# Shaping a minibinder against L-ectoine synthase

The starting design is a 65-residue minibinder that lays two helices across a patch of strands and loops on bacterial L-ectoine synthase.

Target sequence: MIVREVSEVEGTRSDASGDGWRSRRLLTRADGMGFTITDTTLRPGMEADLWYRNHLEACYCLEGEMQVEDLETGQVHRVGPGTLYALDRHDRHRVRVLAPTRLICVFAPALGGDETHDEHGGYPRAGP

Starting binder: SPEKRAEYARIYAEVIAEMKRQMQEFEREARKSGSMSPEERRRVRRMIKDKYLDKIEDAYERLLQ

A model of the two together, with the target as the first chain:
């Protein structure tokens, strides 16, 4: 059984951040669950094009407001508290954050824990 | 309130537009100069973004919180 407070990951390699985002990785590859769960916060005004080629991702919004655009179809989805979106086909998407937003995100397969987005807005393939 | 949400939306759009102008200017000057390392460029881009996202966050807290 694993029990972990978010404060335990803060300031560690599992607490990653970039331009307008912070991802606190609560489960990583070393935990052996086969997936990662993150507590992710996004700043209003953040926009990014994202493409997770090596992972499926699902995000559940706890707080805030954002838009997620499907870059294949051009469809824009509004995401607020209680909304989940999932990139079940490794979908290329654009996020636009309208309010301070908090998400719980699941990645499968798991992340190593210290990844930052590459130049295409995705995470690198996990090592052995 | 509707009035505060409208004001926030105006500030959001104005700040985003100004941030994009400043970022474009920085990218143009960095390409012309060629003297800045990739790491230095990332740091400056982050500094510019933080400045403008701070303004949006402050407006959100003042108007909608």
């Amino acid at each position: 059984m694993i029990v972990r407070e978010v404060s335990e990951v803060e300031g560690t390699r599992s607490d990653a951040s970039g331009d307008g985002w912070r991802s606190r990785r609560l489960l990583t590859r070393a935990d052996g669950m086969g997936f990662t769960i993150t507590d992710t916060t996004l700043r209003p005004g953040m926009e990014a094009d994202l493409w997770y080629r090596n992972h499926l991702e699902a995000c559940y919004c706890l707080e805030g407001e954002m838009q997620v655009e499907d870059l294949e179809t051009g469809q824009v989805h509004r995401v607020g508290p209680g909304t989940l979106y999932a990139l079940d086909r490794h979908d290329r998407h654009r996020v636009r954050v309208l309010a301070p937003t908090r998400l719980i995100c699941v990645f499968a397969p798991a992340l190593g824990g210290d990844e930052t987005h590459d130049e295409h807005g995705g995470y690198p393939r996990a090592g052995p | 309130s509707p009035e505060k949400r409208a004001e926030y939306a105006r500030i959001y759009a104005e700040v985003i537009a100004e941030m994009k102008r400043q970022m474009q200017e920085f990218e143009r000057e960095a390409r012309k100069s060629g003297s800045m390392s990739p790491e230095e460029r990332r740091r400056v881009r982050r500094m510019i973004k933080d400045k403008y996202l701070d303004k949006i966050e402050d407006a959100y807290e003042r108007l909608l919180q």

On the binder's first helix, Tyr8 and Tyr12 hydrogen-bond to the target backbone at Leu98 and Val97, Ile16 rests on Gly45, and Lys20 pairs with Glu47. On its second helix, Asp50, Asp54 and Glu57 form salt bridges with the target's Arg43, while Leu53, Ile56 and Tyr60 supply packing. All structures and outcomes here are predicted, with no binding measurements behind them. Every round edits the best design so far and is judged against it.

## The surface around the target's Arg43 and Pro44

What happens when the binder takes M19Q, I56V and E57N together? The calculation strongly disfavors them. Position 19 makes no lasting contact either way, and Val56 still packs on the target's Pro44, adding Gly45. Neutral Asn57, however, gives up the salt bridge to Arg43 and only grazes Pro44, and the binder's Lys20 loses Glu47. The lost charge pairs are plausible causes, though no edit is tested separately.

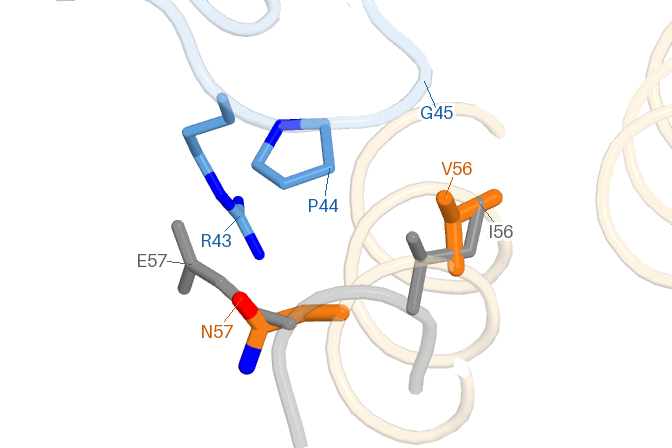
I56V and E57N beside the target's Arg43, Pro44 and Gly45, with old side chains gray, new ones orange and target residues blue. The close-ups each come from a single predicted structure, whose polar contacts are dashed; the text follows the consensus of the predictions, so the two can differ.

How does E57L fare alone? It is heavily disfavored, and no reliable binding pose emerges. Leucine could in principle cover the target's Pro44 as glutamate does, but it cannot pair with Arg43, which suggests that the charge matters.

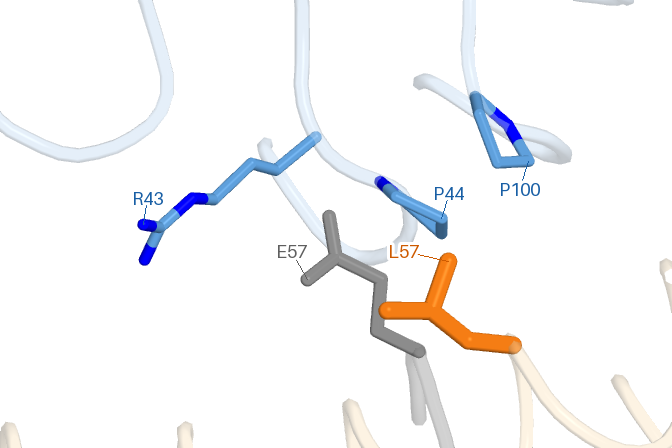
E57L with the target's Arg43, Pro44 and Pro100.

What about Y60L, a turn further along the helix? The calculation comes down hard against it and cannot place the binder with confidence. Tyr60 lies against the target's Ala99 and Pro100. Aromatic faces stack well on proline, and leucine probably lacks the reach and flatness to substitute.

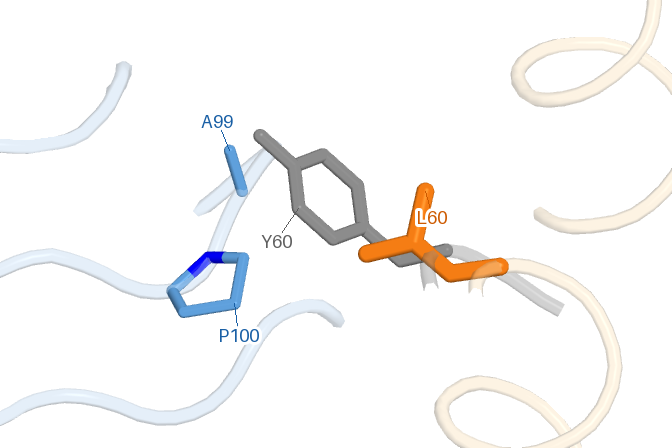
Y60L, laid onto the earlier pose, with the target's Ala99 and Pro100.

## Where both helices meet the target's Gly45

How do Y12L, D50E and L53E work together? They are sharply disfavored, leaving the pose uncertain. Binder Tyr12 packs on the target's Gly45, Val97 and Leu98, and leucine has no hydroxyl to keep its hydrogen bond. Glu53 puts a charge where leucine covered Arg43 and Gly45, and Glu50 lengthens a salt-bridging side chain. Any of these could contribute.

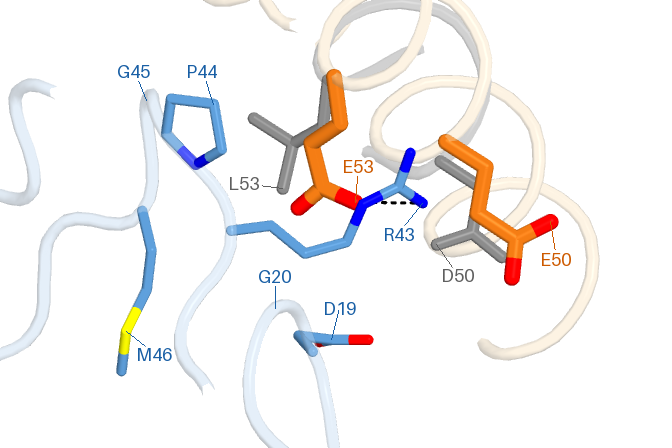
L53E and D50E near the target's Asp19, Arg43 and Gly45.

And if Y12L comes with L53V and E57D? This set is also disfavored by a wide margin, with no dependable pose. Besides losing the tyrosine, the binder shortens side chains that touch the target's Arg43. Aspartate keeps the charge at 57 but may not reach far enough; this round cannot tell us.

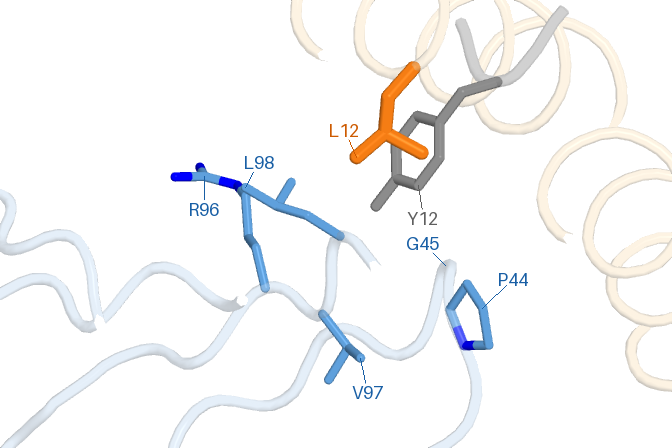
Y12L among the target's Gly45, Val97 and Leu98.

What does I56R do? The calculation disfavors it strongly and finds no convincing placement. Ile56 offers the target's Pro44 a compact nonpolar surface. Arginine presumably fits poorly there, and it brings positive charge near Arg43.

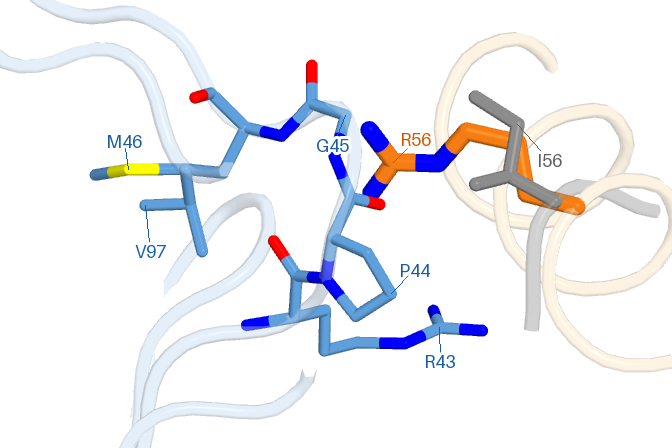
I56R, laid onto the earlier pose, with the target's Arg43, Pro44 and Gly45.

Where does L53F lead? It is clearly favored by the calculation and becomes the best design so far. Phenylalanine keeps leucine's packing on the target's Arg43 and Gly45 and extends it to Asp19, Gly20 and Met46. Glycines leave backbone exposed, a surface that a flat ring is likely to cover well. The binder's Arg46 also gains hydrogen bonds to Ser17 and the backbone of Gly18, and packs on that glycine.

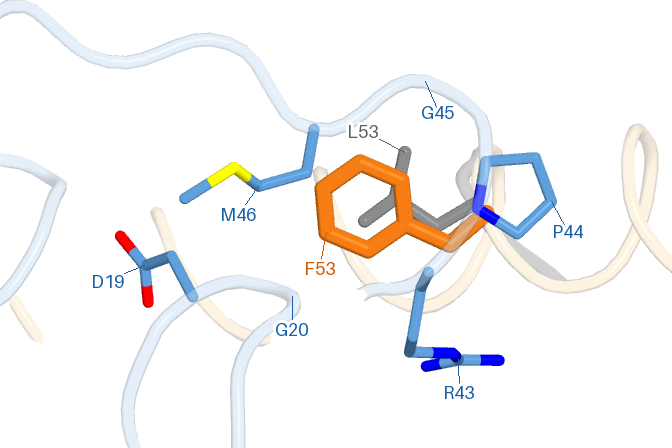
L53F with the target's Asp19, Gly20, Arg43, Gly45 and Met46.

## The rim and the outer faces

With Phe53 carried forward, how is E57W received? It is strongly disfavored. Tryptophan packs on the target's Pro44 and Pro100 but forfeits the Arg43 salt bridge. Binder Arg46 trades its hold on Ser17 and Gly18 for a salt bridge with Asp19, and Tyr12 adds packing on Arg96. These gains apparently cannot replace what glutamate provides.

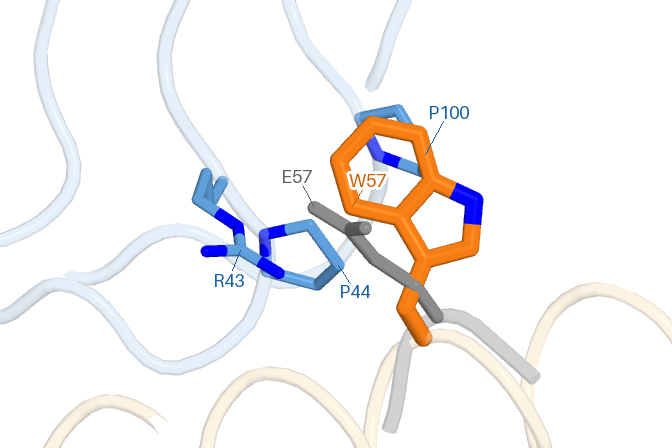
E57W with the target's Arg43, Pro44 and Pro100.

Does K4R, near the binder's N terminus, make a difference? The calculation is essentially indifferent, so Lys4 stays. Both side chains are positive, and neither keeps in touch with the target.

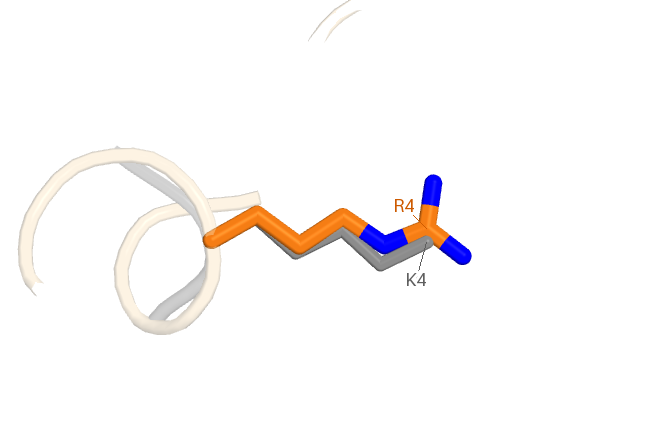
K4R, with no target residue near enough to draw.

What comes of I16V, Q22E and K55Q? The calculation plainly favors the trio, and all three join Phe53 in the best design so far. Ile16 packed on the target's Gly45, whereas Val16 only brushes Gly45 and Glu47. Positions 22 and 55 stay clear of the target, and binder Arg46 loses its hydrogen bond to Gly18 and its packing on Asp19. The contacts do not explain the gain, and no single edit can claim it.

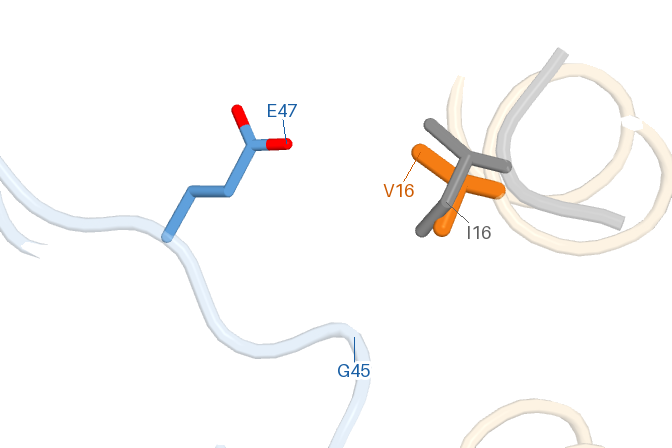
I16V beside the target's Gly45 and Glu47.

## The first helix and the target's Val97 to Pro100

How does this design respond to Y12L, R21A and M47R? The result is heavily disfavored, and the binder adopts a different pose. Leu12 now sits on the target's Ala99, without tyrosine's packing on Gly45, Val97 and Leu98 or its backbone hydrogen bond. Positions 21 and 47 have no stable contacts before or after, so the missing tyrosine is the likeliest cause.

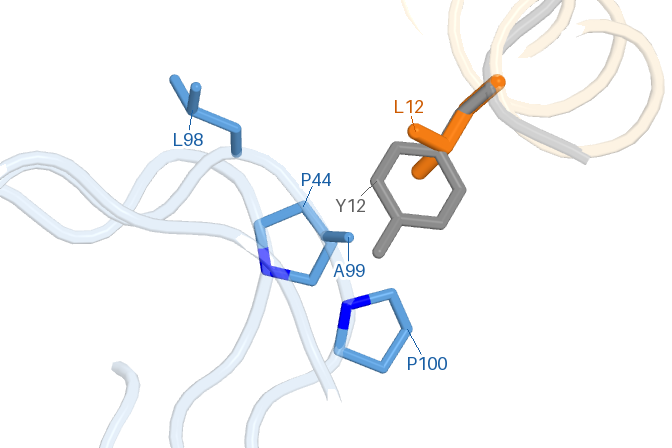
Y12L, with the old binder laid onto the new pose, near the target's Leu98, Ala99 and Pro100.

What follows from A9L, S35E and V44K? They are disfavored by a large margin. Leu9 reaches the target's Pro100, which alanine did not, while the binder's loop position 35 and helix position 44 remain out of contact. The contacts offer no clear explanation, but added packing evidently does not guarantee a better prediction.

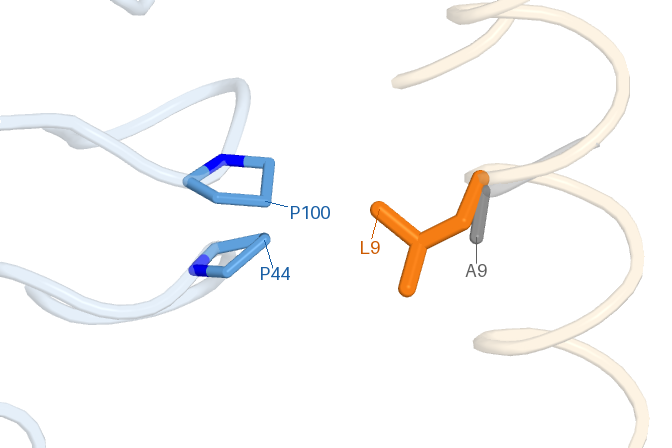
A9L, with the old binder laid onto the new pose, near the target's Pro44 and Pro100.

## The second helix, from the target's Asp19 to Pro100

What is the effect of R45E, F53N and Y60N? The calculation weighs heavily against them, and no trustworthy pose remains. Small polar side chains replace the rings covering the target's Gly45 region and Pro100, probably removing much of the packing. Binder Arg45, which only skimmed Asp19, also becomes an acid that could repel it.

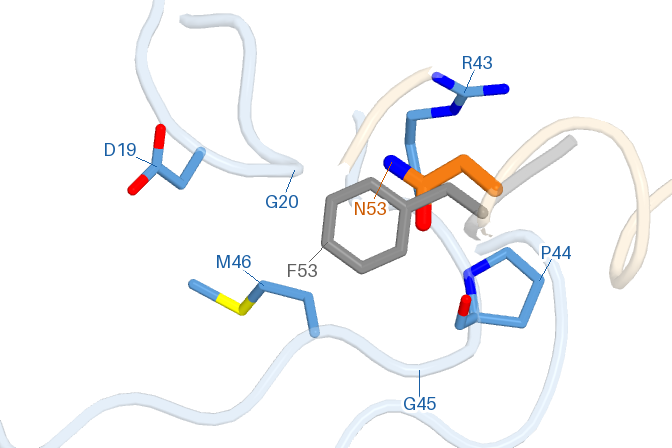
F53N, laid onto the earlier pose, with the target's Asp19, Gly20, Arg43, Gly45 and Met46.

What does M47R do by itself? It is neither favored nor disfavored to any real degree, and Met47 is kept. Neither residue engages the target. This suggests that the earlier loss with Y12L, R21A and M47R came from the other edits.

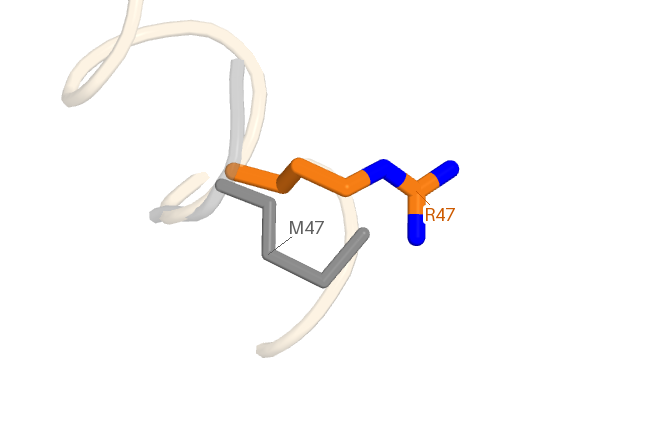
M47R, with no target residue close enough to show.

How do D50E, F53Y and D58A compare? They are disfavored, plainly though not drastically. Tyr53 keeps most of phenylalanine's packing and hydrogen-bonds to the target's Asp19, but Glu50 makes only glancing contact with Arg43, where aspartate formed a salt bridge. Position 58 stays off the interface. The lost bridge or the cost of burying a hydroxyl could be responsible.

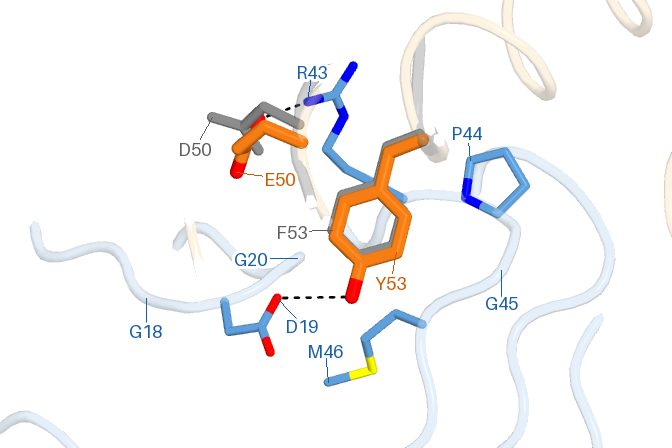
F53Y and D50E with the target's Asp19, Gly20, Arg43, Gly45 and Met46.

What if D50E comes with K32E and E57G? The calculation strongly disfavors this combination. Here Glu50 does bridge to the target's Arg43, and position 32 remains out of contact. Gly57 loses both Arg43 and Pro44, and glycine may loosen the helix, making it the main suspect. Elsewhere, binder Tyr12 gains a hydrogen bond to Glu47 and Ile56 reaches Gly45, while Arg46 slips off Gly18.

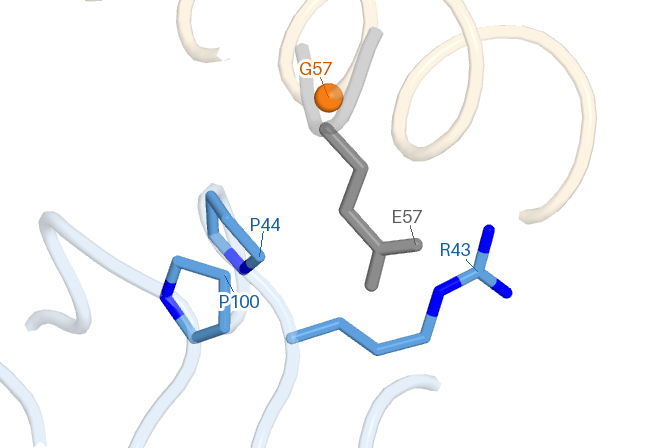
E57G with the target's Arg43, Pro44 and Pro100.

## The whole interface

The best design overall carries L53F, I16V, Q22E and K55Q. The calculation favors it greatly over the start and models its interface with confidence.

Final binder: SPEKRAEYARIYAEVVAEMKREMQEFEREARKSGSMSPEERRRVRRMIKDKYFDQIEDAYERLLQ

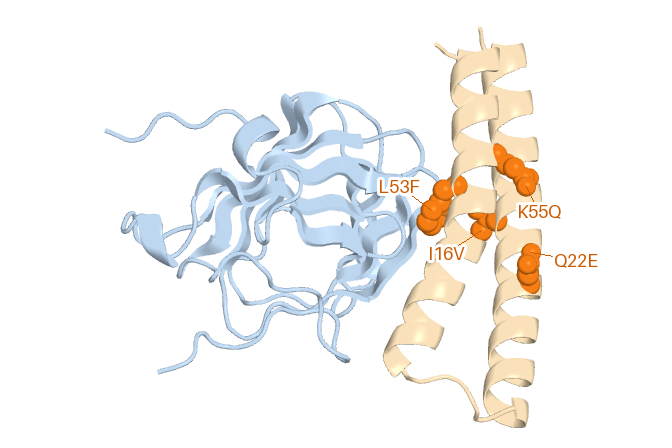
The final complex, with the target pale blue, the binder pale orange and the side chains that differ from the start as orange spheres.

The predictions favor a binder that surrounds the target's Arg43 with acids at 50, 54 and 57, especially a glutamate at 57 that also packs on Pro44. They favor phenylalanine at 53 over Gly20 and Gly45, nonpolar Ile56 on Pro44, and aromatic Tyr60 on Ala99 and Pro100. Tyr8 and Tyr12 hold the backbone of Leu98 and Val97, though Tyr8 is never varied and Tyr12 changes only alongside other edits. At the modelled rim, the binder's Arg5, Lys20 and Lys49 pair with Glu65, Glu47 and Asp19, while its Arg46 hydrogen-bonds to Ser17.

The calculation advises against removing the charge at 57, putting arginine at 56, or trading the interface rings for smaller side chains. Extra contacts are best avoided when they come at the price of a salt bridge to Arg43.